# Substitutions in a minibinder against a Prevotella YhcH/YjgK/YiaL family protein

The target is a YhcH/YjgK/YiaL family protein from Prevotella.

Target sequence: MVIADLNAACRYYGLHPKMKELMEYVLHHDFSGQEAGRITLDGRGLFINLDEVELKTKDRQRLEFHRRYIDMQVPLLKEETMGWTPVSGLGIPDIAYNPDTDCGFYTQEAKEYFKVRPGLFVLFFPEDAHAPVIGDGRQRKLVGKIRL

Starting binder: RRRLAAAGGDDDDDDAGYLTLAELREMMRDPKNLPEVLLALYRRRARSPELQELFDEAWEAFKAYKQ

Computed backbone of the complex, before any changes:
């Protein structure tokens, strides 16, 4: 798992062949007028979901994990709390991994929580179970996806 | 009706092939369906407030059922 400043994004370009393309798009594109929805950068291999969501209390949020994509999560409006736990520390998922949706879920709460303000990003890899969108009120955020 | 997202891709992730809100609410009446409801809604939940609300209701019901 990575949490870092977008101004330091180039430090992380070596983590995947498509990482630079994703991060450069996020750094240089103006999302302020962009309609929520999917932005396709390279077919199924690279896209961004621009989400408008209601933040939730910690106890109402789920732990989720992915196997086929890296997440790059970027809050745009306000600070967001995110939970994290290594998948290796969790047992059998409460909702088994589904390859069609690339997700599975745990009802267990995350072991670690951190705050991510606009200007920061988080990378979640397949070993990183995460509970995003914790807080109060409306959020607008990017969820970049790199196919592994 | 079509139950699941198309296999193999996010490219086919529009609402045209998915269960309706009414169909999903009917399925939620039996707690054994909640995993399927949650997975069907997962990629759609940010598309509208109604889909997000339904996903959140299903999740709370699933947690309650597991306890």
């Amino acid at each position: 798992m990575v949490i870092a400043d977008l101004n330091a994004a180039c430090r992380y370009y070596g983590l995947h062949p498509k990482m630079k393309e994703l991060m450069e798009y996020v750094l240089h594109h103006d999302f302020s007028g962009q309609e929520a929805g999917r932005i396709t950068l390279d077919g199924r291999g690279l896209f961004i979901n621009l989400d408008e969501v209601e933040l939730k209390t910690k106890d109402r949020q789920r732990l989720e994990f992915h196997r086929r994509y890296i997440d790059m999560q970027v809050p745009l409006l306000k600070e967001e709390t995110m939970g994290w736990t290594p998948v290796s520390g969790l047992g059998i998922p409460d909702i088994a991994y589904n390859p069609d949706t690339d997700c599975g879920f745990y009802t267990q709460e995350a072991k670690e929580y951190f705050k991510v303000r606009p200007g920061l990003f988080v990378l979640f890899f397949p070993e990183d179970a995460h509970a995003p969108v914790i807080g109060d009120g409306r959020q607008r955020k990017l969820v970049g996806k790199i196919r592994l | 009706r079509r139950r699941l997202a198309a296999a193999g891709g996010d490219d086919d992730d529009d609402d045209a092939g998915y269960l309706t809100l009414a169909e999903l609410r009917e399925m939620m009446r039996d707690p054994k369906n909640l995993p399927e409801v949650l997975l069907a809604l997962y990629r759609r939940r940010a598309r509208s407030p109604e889909l997000q609300e339904l996903f959140d209701e299903a999740w709370e019901a699933f947690k309650a059922y597991k306890q």

All structures and effects described here are computed, and none has been confirmed by experiment.

## 1. K63V

Binder Lys63, in helix 3, hydrogen-bonds to the target's Asp59 backbone and rests against its Thr107. With K63V in place, the binder is predicted to underperform the starting design, which remains the template. Valine loses the hydrogen bond and only grazes Thr107, probably because it is too short.

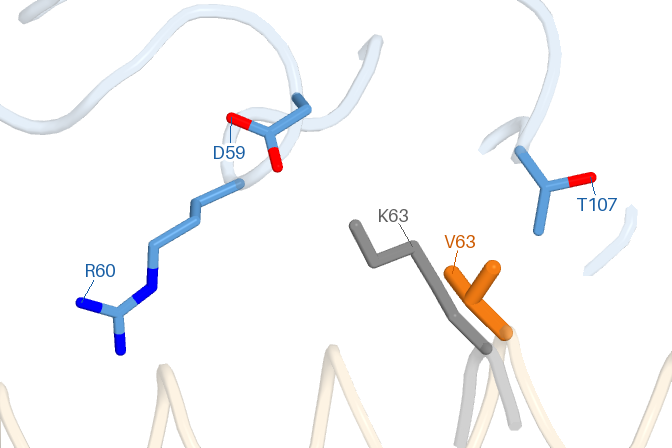
K63V near target Asp59, Arg60 and Thr107, with the old side chain gray, the new one orange and target residues blue. Only one of the repeated predictions is pictured each time, with dashes for its possible hydrogen bonds; only those that persist from model to model count as bonds in the text.

## 2. D10Y/Q52H/W59V

Binder loop residue Asp10 has no steady contact. In helix 3, Gln52 meets target Val53 and Glu54, and Trp59 lies against target Arg62, Phe105, Tyr106 and Thr107. The substitutions produce much weaker predicted binding, with no reliable placement of the binder. Losing the broad indole ring is a plausible but unisolated cause.

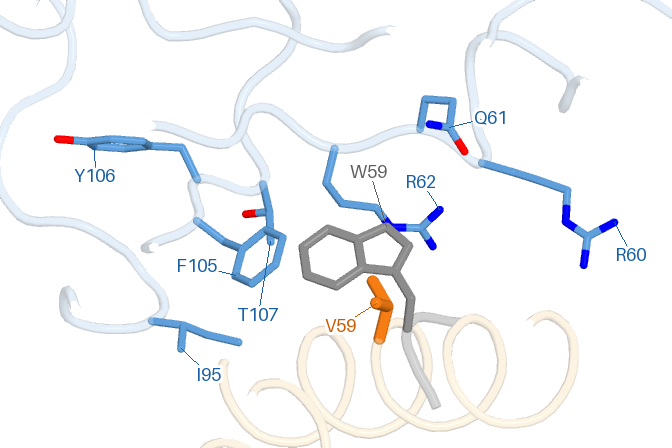
W59V near target Arg62, Phe105, Tyr106 and Thr107.

## 3. G9Q/F55W/K66N

Binder Gly9 is a loop residue without steady contacts. In helix 3, Phe55 touches target Arg62 and Phe105, and Lys66 forms a salt bridge with target Asp94. This mutant should bind far less avidly than the template. Its placement is uncertain, so crowding by tryptophan and loss of the charge pair are only possible explanations.

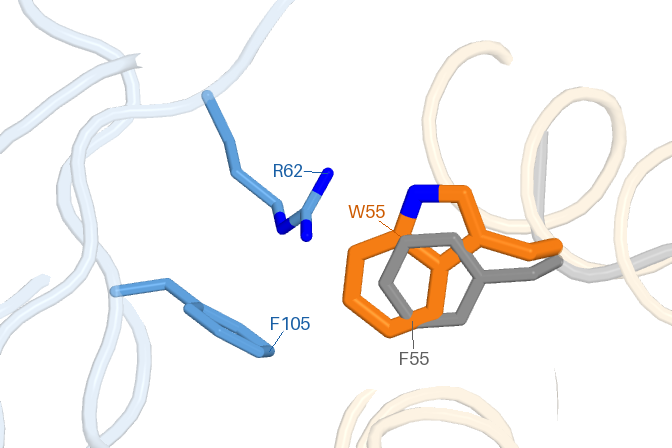
F55W, overlaid on the template's pose, near target Arg62 and Phe105.

## 4. D11W/P35L

Binder Asp11, in a loop, has no steady partner, while Pro35 in helix 2 sits against target Ile95. Predicted target engagement falls sharply. No dependable pose emerges, leaving no contacts to explain the loss.

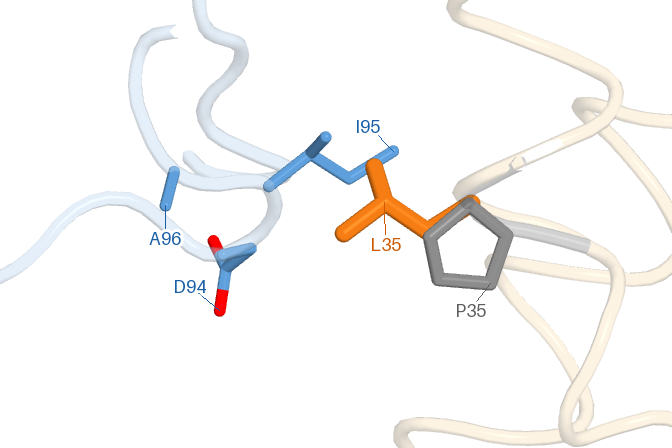
P35L, overlaid on the template's pose, near target Asp94, Ile95 and Ala96.

## 5. L4H/Q52A

Binder loop residue Leu4 makes no lasting contact, whereas Gln52 touches target Val53 and hydrogen-bonds to the target's Glu54 backbone. With L4H/Q52A, the modelled binder underperforms the template. Neither new residue engages the target, suggesting that the lost glutamine contacts matter, although the substitutions are not separated.

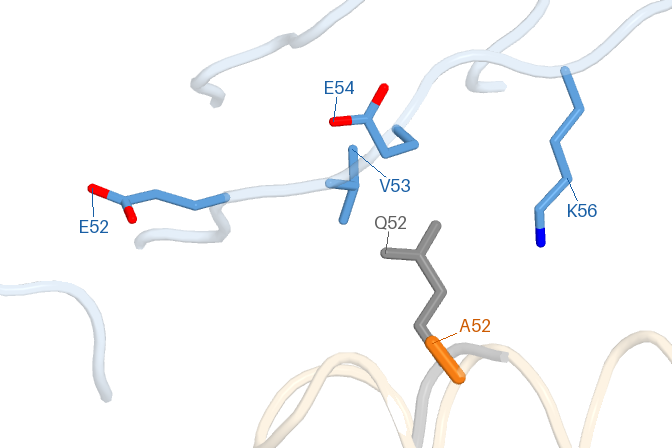
Q52A near target Val53 and Glu54.

## 6. L39Q

Binder Leu39, in helix 2, lies against target Ile95 and Asn98. L39Q produces tighter predicted binding and becomes the template. Glutamine keeps both contacts and adds hydrogen bonds to target Thr101 and the backbones of target Ala96 and Cys103. Its amide probably satisfies polar groups that leucine cannot.

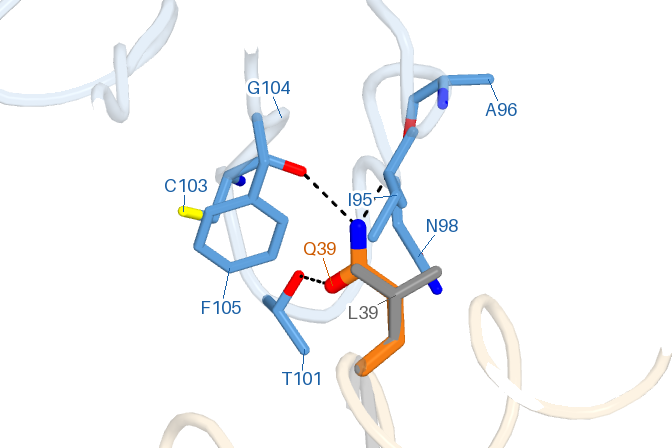
L39Q among target Ile95, Ala96, Asn98, Thr101 and Cys103.

## 7. L38Q/E60D

Binder Leu38, in helix 2, touches target Ile95, and Glu60, in helix 3, now only brushes target Arg60. The mutant should bind more avidly than the template, and both substitutions are carried forward. Gln38 retains Ile95 and hydrogen-bonds to target Arg62. Asp60 and binder Glu53 form salt bridges with target Arg60, as binder Asp56 does with Arg62. Better pairing with these arginines may explain the joint gain.

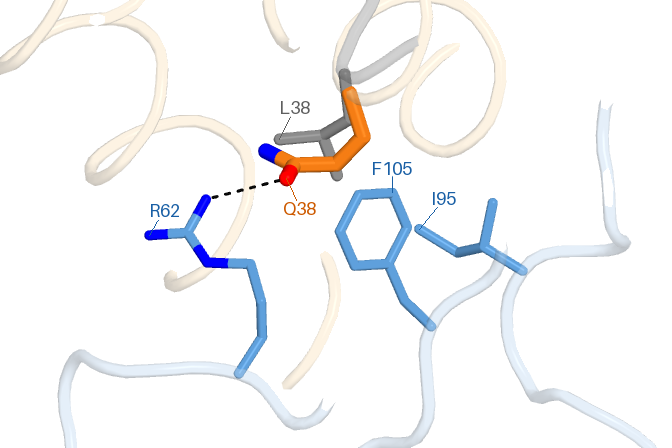
L38Q near target Arg62, Ile95 and Phe105.

## 8. D12M/K63L

Binder loop residue Asp12 has no steady contact, and Lys63 hydrogen-bonds to the target's Asp59 backbone. Predicted engagement is greatly reduced relative to the template. Met12 skims target Arg44, while Leu63 meets target Thr107 without the hydrogen bond. Binder Gln38 and Glu53 also lose their bonds to target arginines. These contacts do not establish which substitution is responsible.

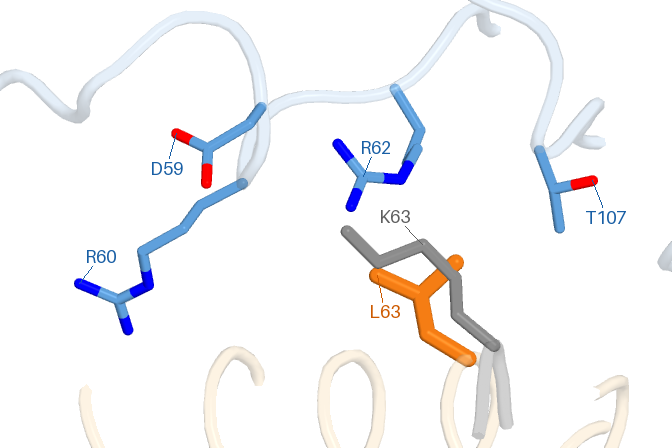
K63L near target Asp59, Arg60, Arg62 and Thr107.

## 9. D12E/E57Q

Binder Asp12 lacks a steady partner, and Glu57 in helix 3 grazes target Arg60. With D12E/E57Q, the binder is predicted to roughly match the template, which is retained. Gln57 remains peripheral. Glu12 gains a salt bridge to target Arg38, perhaps worth little from a flexible loop.

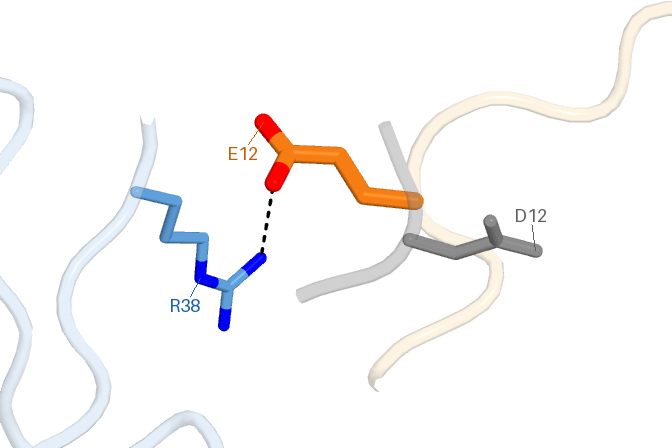
D12E beside target Arg38.

## 10. Y42A/D60E

Binder Tyr42, in helix 2, hydrogen-bonds to target Glu64 and covers target Cys103 and Phe105, while Asp60 pairs with target Arg60. The substitutions produce weaker predicted binding. Alanine still touches Cys103 and Phe105 but loses Glu64, and Glu60 forms no salt bridge. Either loss could contribute, despite a new bridge from binder Arg45 to Glu64.

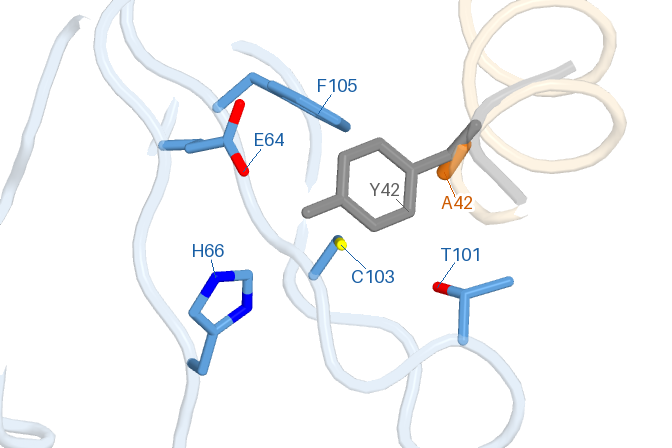
Y42A near target Glu64, Cys103 and Phe105.

## 11. D11N

Binder Asp11 has no persistent target contact. The D11N mutant should bind about as well as the template and is not adopted. Asparagine is equally unengaged, suggesting that this charge is dispensable, although binder Asp12 now pairs with target Arg38.

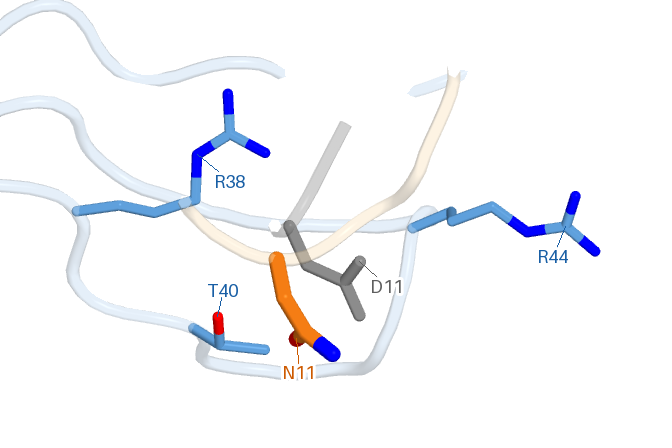
D11N with target Arg38, Thr40 and Arg44.

## 12. A5S/D13I

Among the binder's loop residues, Ala5 brushes target Asp100 and Thr101, and Asp13 forms a salt bridge with target Arg38. Predicted engagement is comparable to that of the unchanged template. Ser5 has no steady contact and Ile13 only skims Arg38, again suggesting that loop bridges to this arginine count for little.

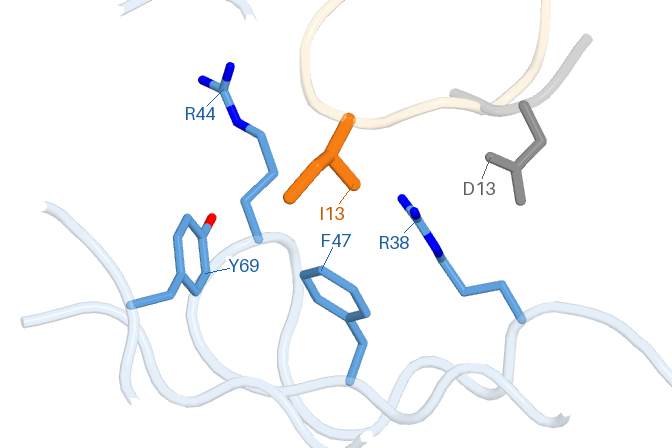
D13I, with the template laid onto the mutant's pose, near target Arg38 and Arg44.

## 13. A7M/D56Q

Binder loop residue Ala7 grazes target Asp100, and Asp56 in helix 3 bridges target Lys56 and Arg62. With A7M/D56Q, the modelled binder roughly matches the template and is not kept. Met7 makes no steady contact. Gln56 still touches Lys56 and hydrogen-bonds to the target's Arg60 backbone, possibly offsetting the lost salt bridges.

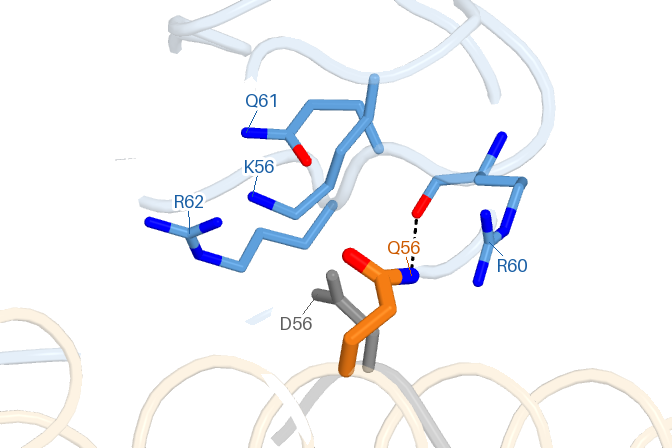
D56Q near target Lys56, Arg60 and Arg62.

## 14. A5L/Y42I/D60E

Binder Ala5 lightly contacts target Asp100 and Thr101, Tyr42 bonds to target Glu64, and Asp60 pairs with target Arg60. The substitutions produce much weaker predicted binding. Leu5 remains marginal. Ile42 touches target Thr101, Cys103 and Phe105 but cannot bond to Glu64, and Glu60 again lacks the salt bridge. Tyr42 and Asp60 are replaced together here, as in mutant 10, so their contributions remain unresolved.

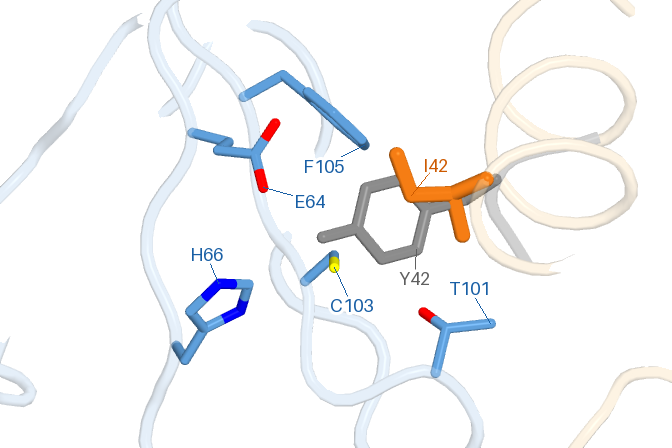
Y42I near target Glu64, Thr101, Cys103 and Phe105.

## 15. T20S/Q38I/A46Y

Binder loop residue Thr20 has no steady contact, Gln38 engages target Arg62 and Ile95, and loop residue Ala46 touches target Asp51. This mutant should bind more avidly than the template and replaces it. Ser20 stays unengaged. Ile38 trades the Arg62 hydrogen bond for contact with target Phe105, and Tyr46 reaches across Asp51 to target Val53. Greater nonpolar coverage may explain the gain, though no substitution is isolated.

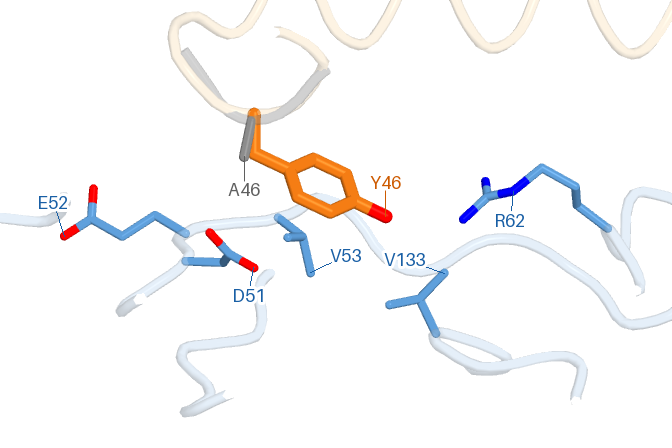
A46Y near target Asp51 and Val53.

## 16. K63L

Binder Lys63 hydrogen-bonds to the target's Asp59 backbone and touches its Thr107. Predicted engagement with K63L is comparable to that of the template, which is retained. Leucine loses the bond but contacts target Arg62 and Thr107, suggesting that sufficient reach, which valine lacks, can compensate. The large loss in mutant 8 may therefore reflect D12M or the different template.

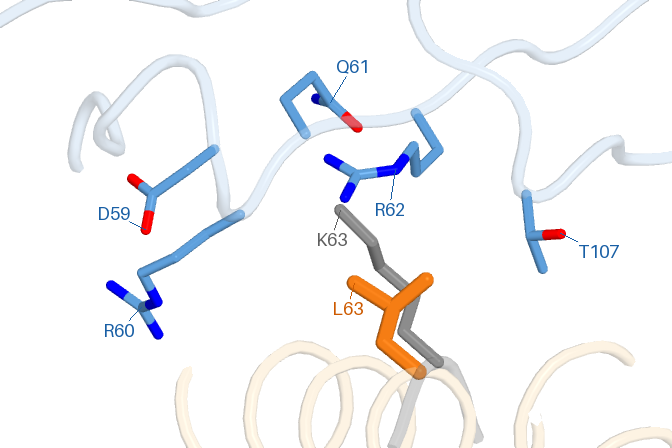
K63L near target Asp59, Arg62 and Thr107.

## 17. W59R

Binder Trp59 hydrogen-bonds to the target's Gln61 backbone and lies against target Arg62, Phe105, Tyr106 and Thr107. With W59R, the binder is predicted to underperform the template, which is retained. Arginine bonds to Gln61 and touches Arg62, but loses the other three contacts and brings positive charge near target Lys56. The site probably needs a broad, uncharged ring.

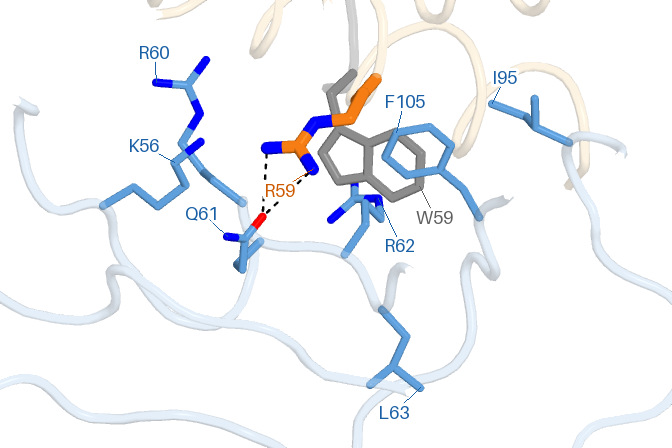
W59R near target Lys56, Gln61, Arg62 and Phe105.

## Final design and target preferences

The best design is mutant 15, T20S/L38I/L39Q/A46Y/E60D relative to the start. It is predicted to bind far better than the starting binder, with a confidently modelled interface.

Final binder: RRRLAAAGGDDDDDDAGYLSLAELREMMRDPKNLPEVIQALYRRRYRSPELQELFDEAWDAFKAYKQ

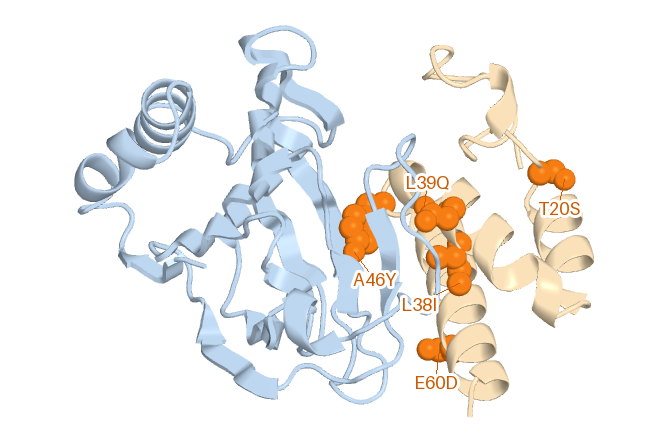
The final complex, with the target pale blue, the binder pale orange and side chains that differ from the start shown as orange spheres.

The predictions favor nonpolar coverage of target Ile95 and Phe105, edged by hydrogen bonds. Single substitutions give the clearest guidance: binder position 39 favors a glutamine that reaches the target backbone, position 59 a large aromatic ring, and position 63 a side chain long enough to rest on target Thr107.

Combined substitutions support, less directly, binder Ile38 against target Ile95 and Phe105, Tyr42 bonding to target Glu64, Tyr46 over target Val53, Gln52 along the target's Glu54 backbone, and Asp60 paired with target Arg60. Binder Pro35, Phe55 and Lys66 are replaced only in strongly disfavored mutants and are best retained provisionally.

The predictions disfavor shrinking binder residues 42, 52 or 59, valine at 63, and positive charge at 59 beside the target's basic loop. Salt bridges from the binder's N-terminal loop to target Arg38 appear to offer little.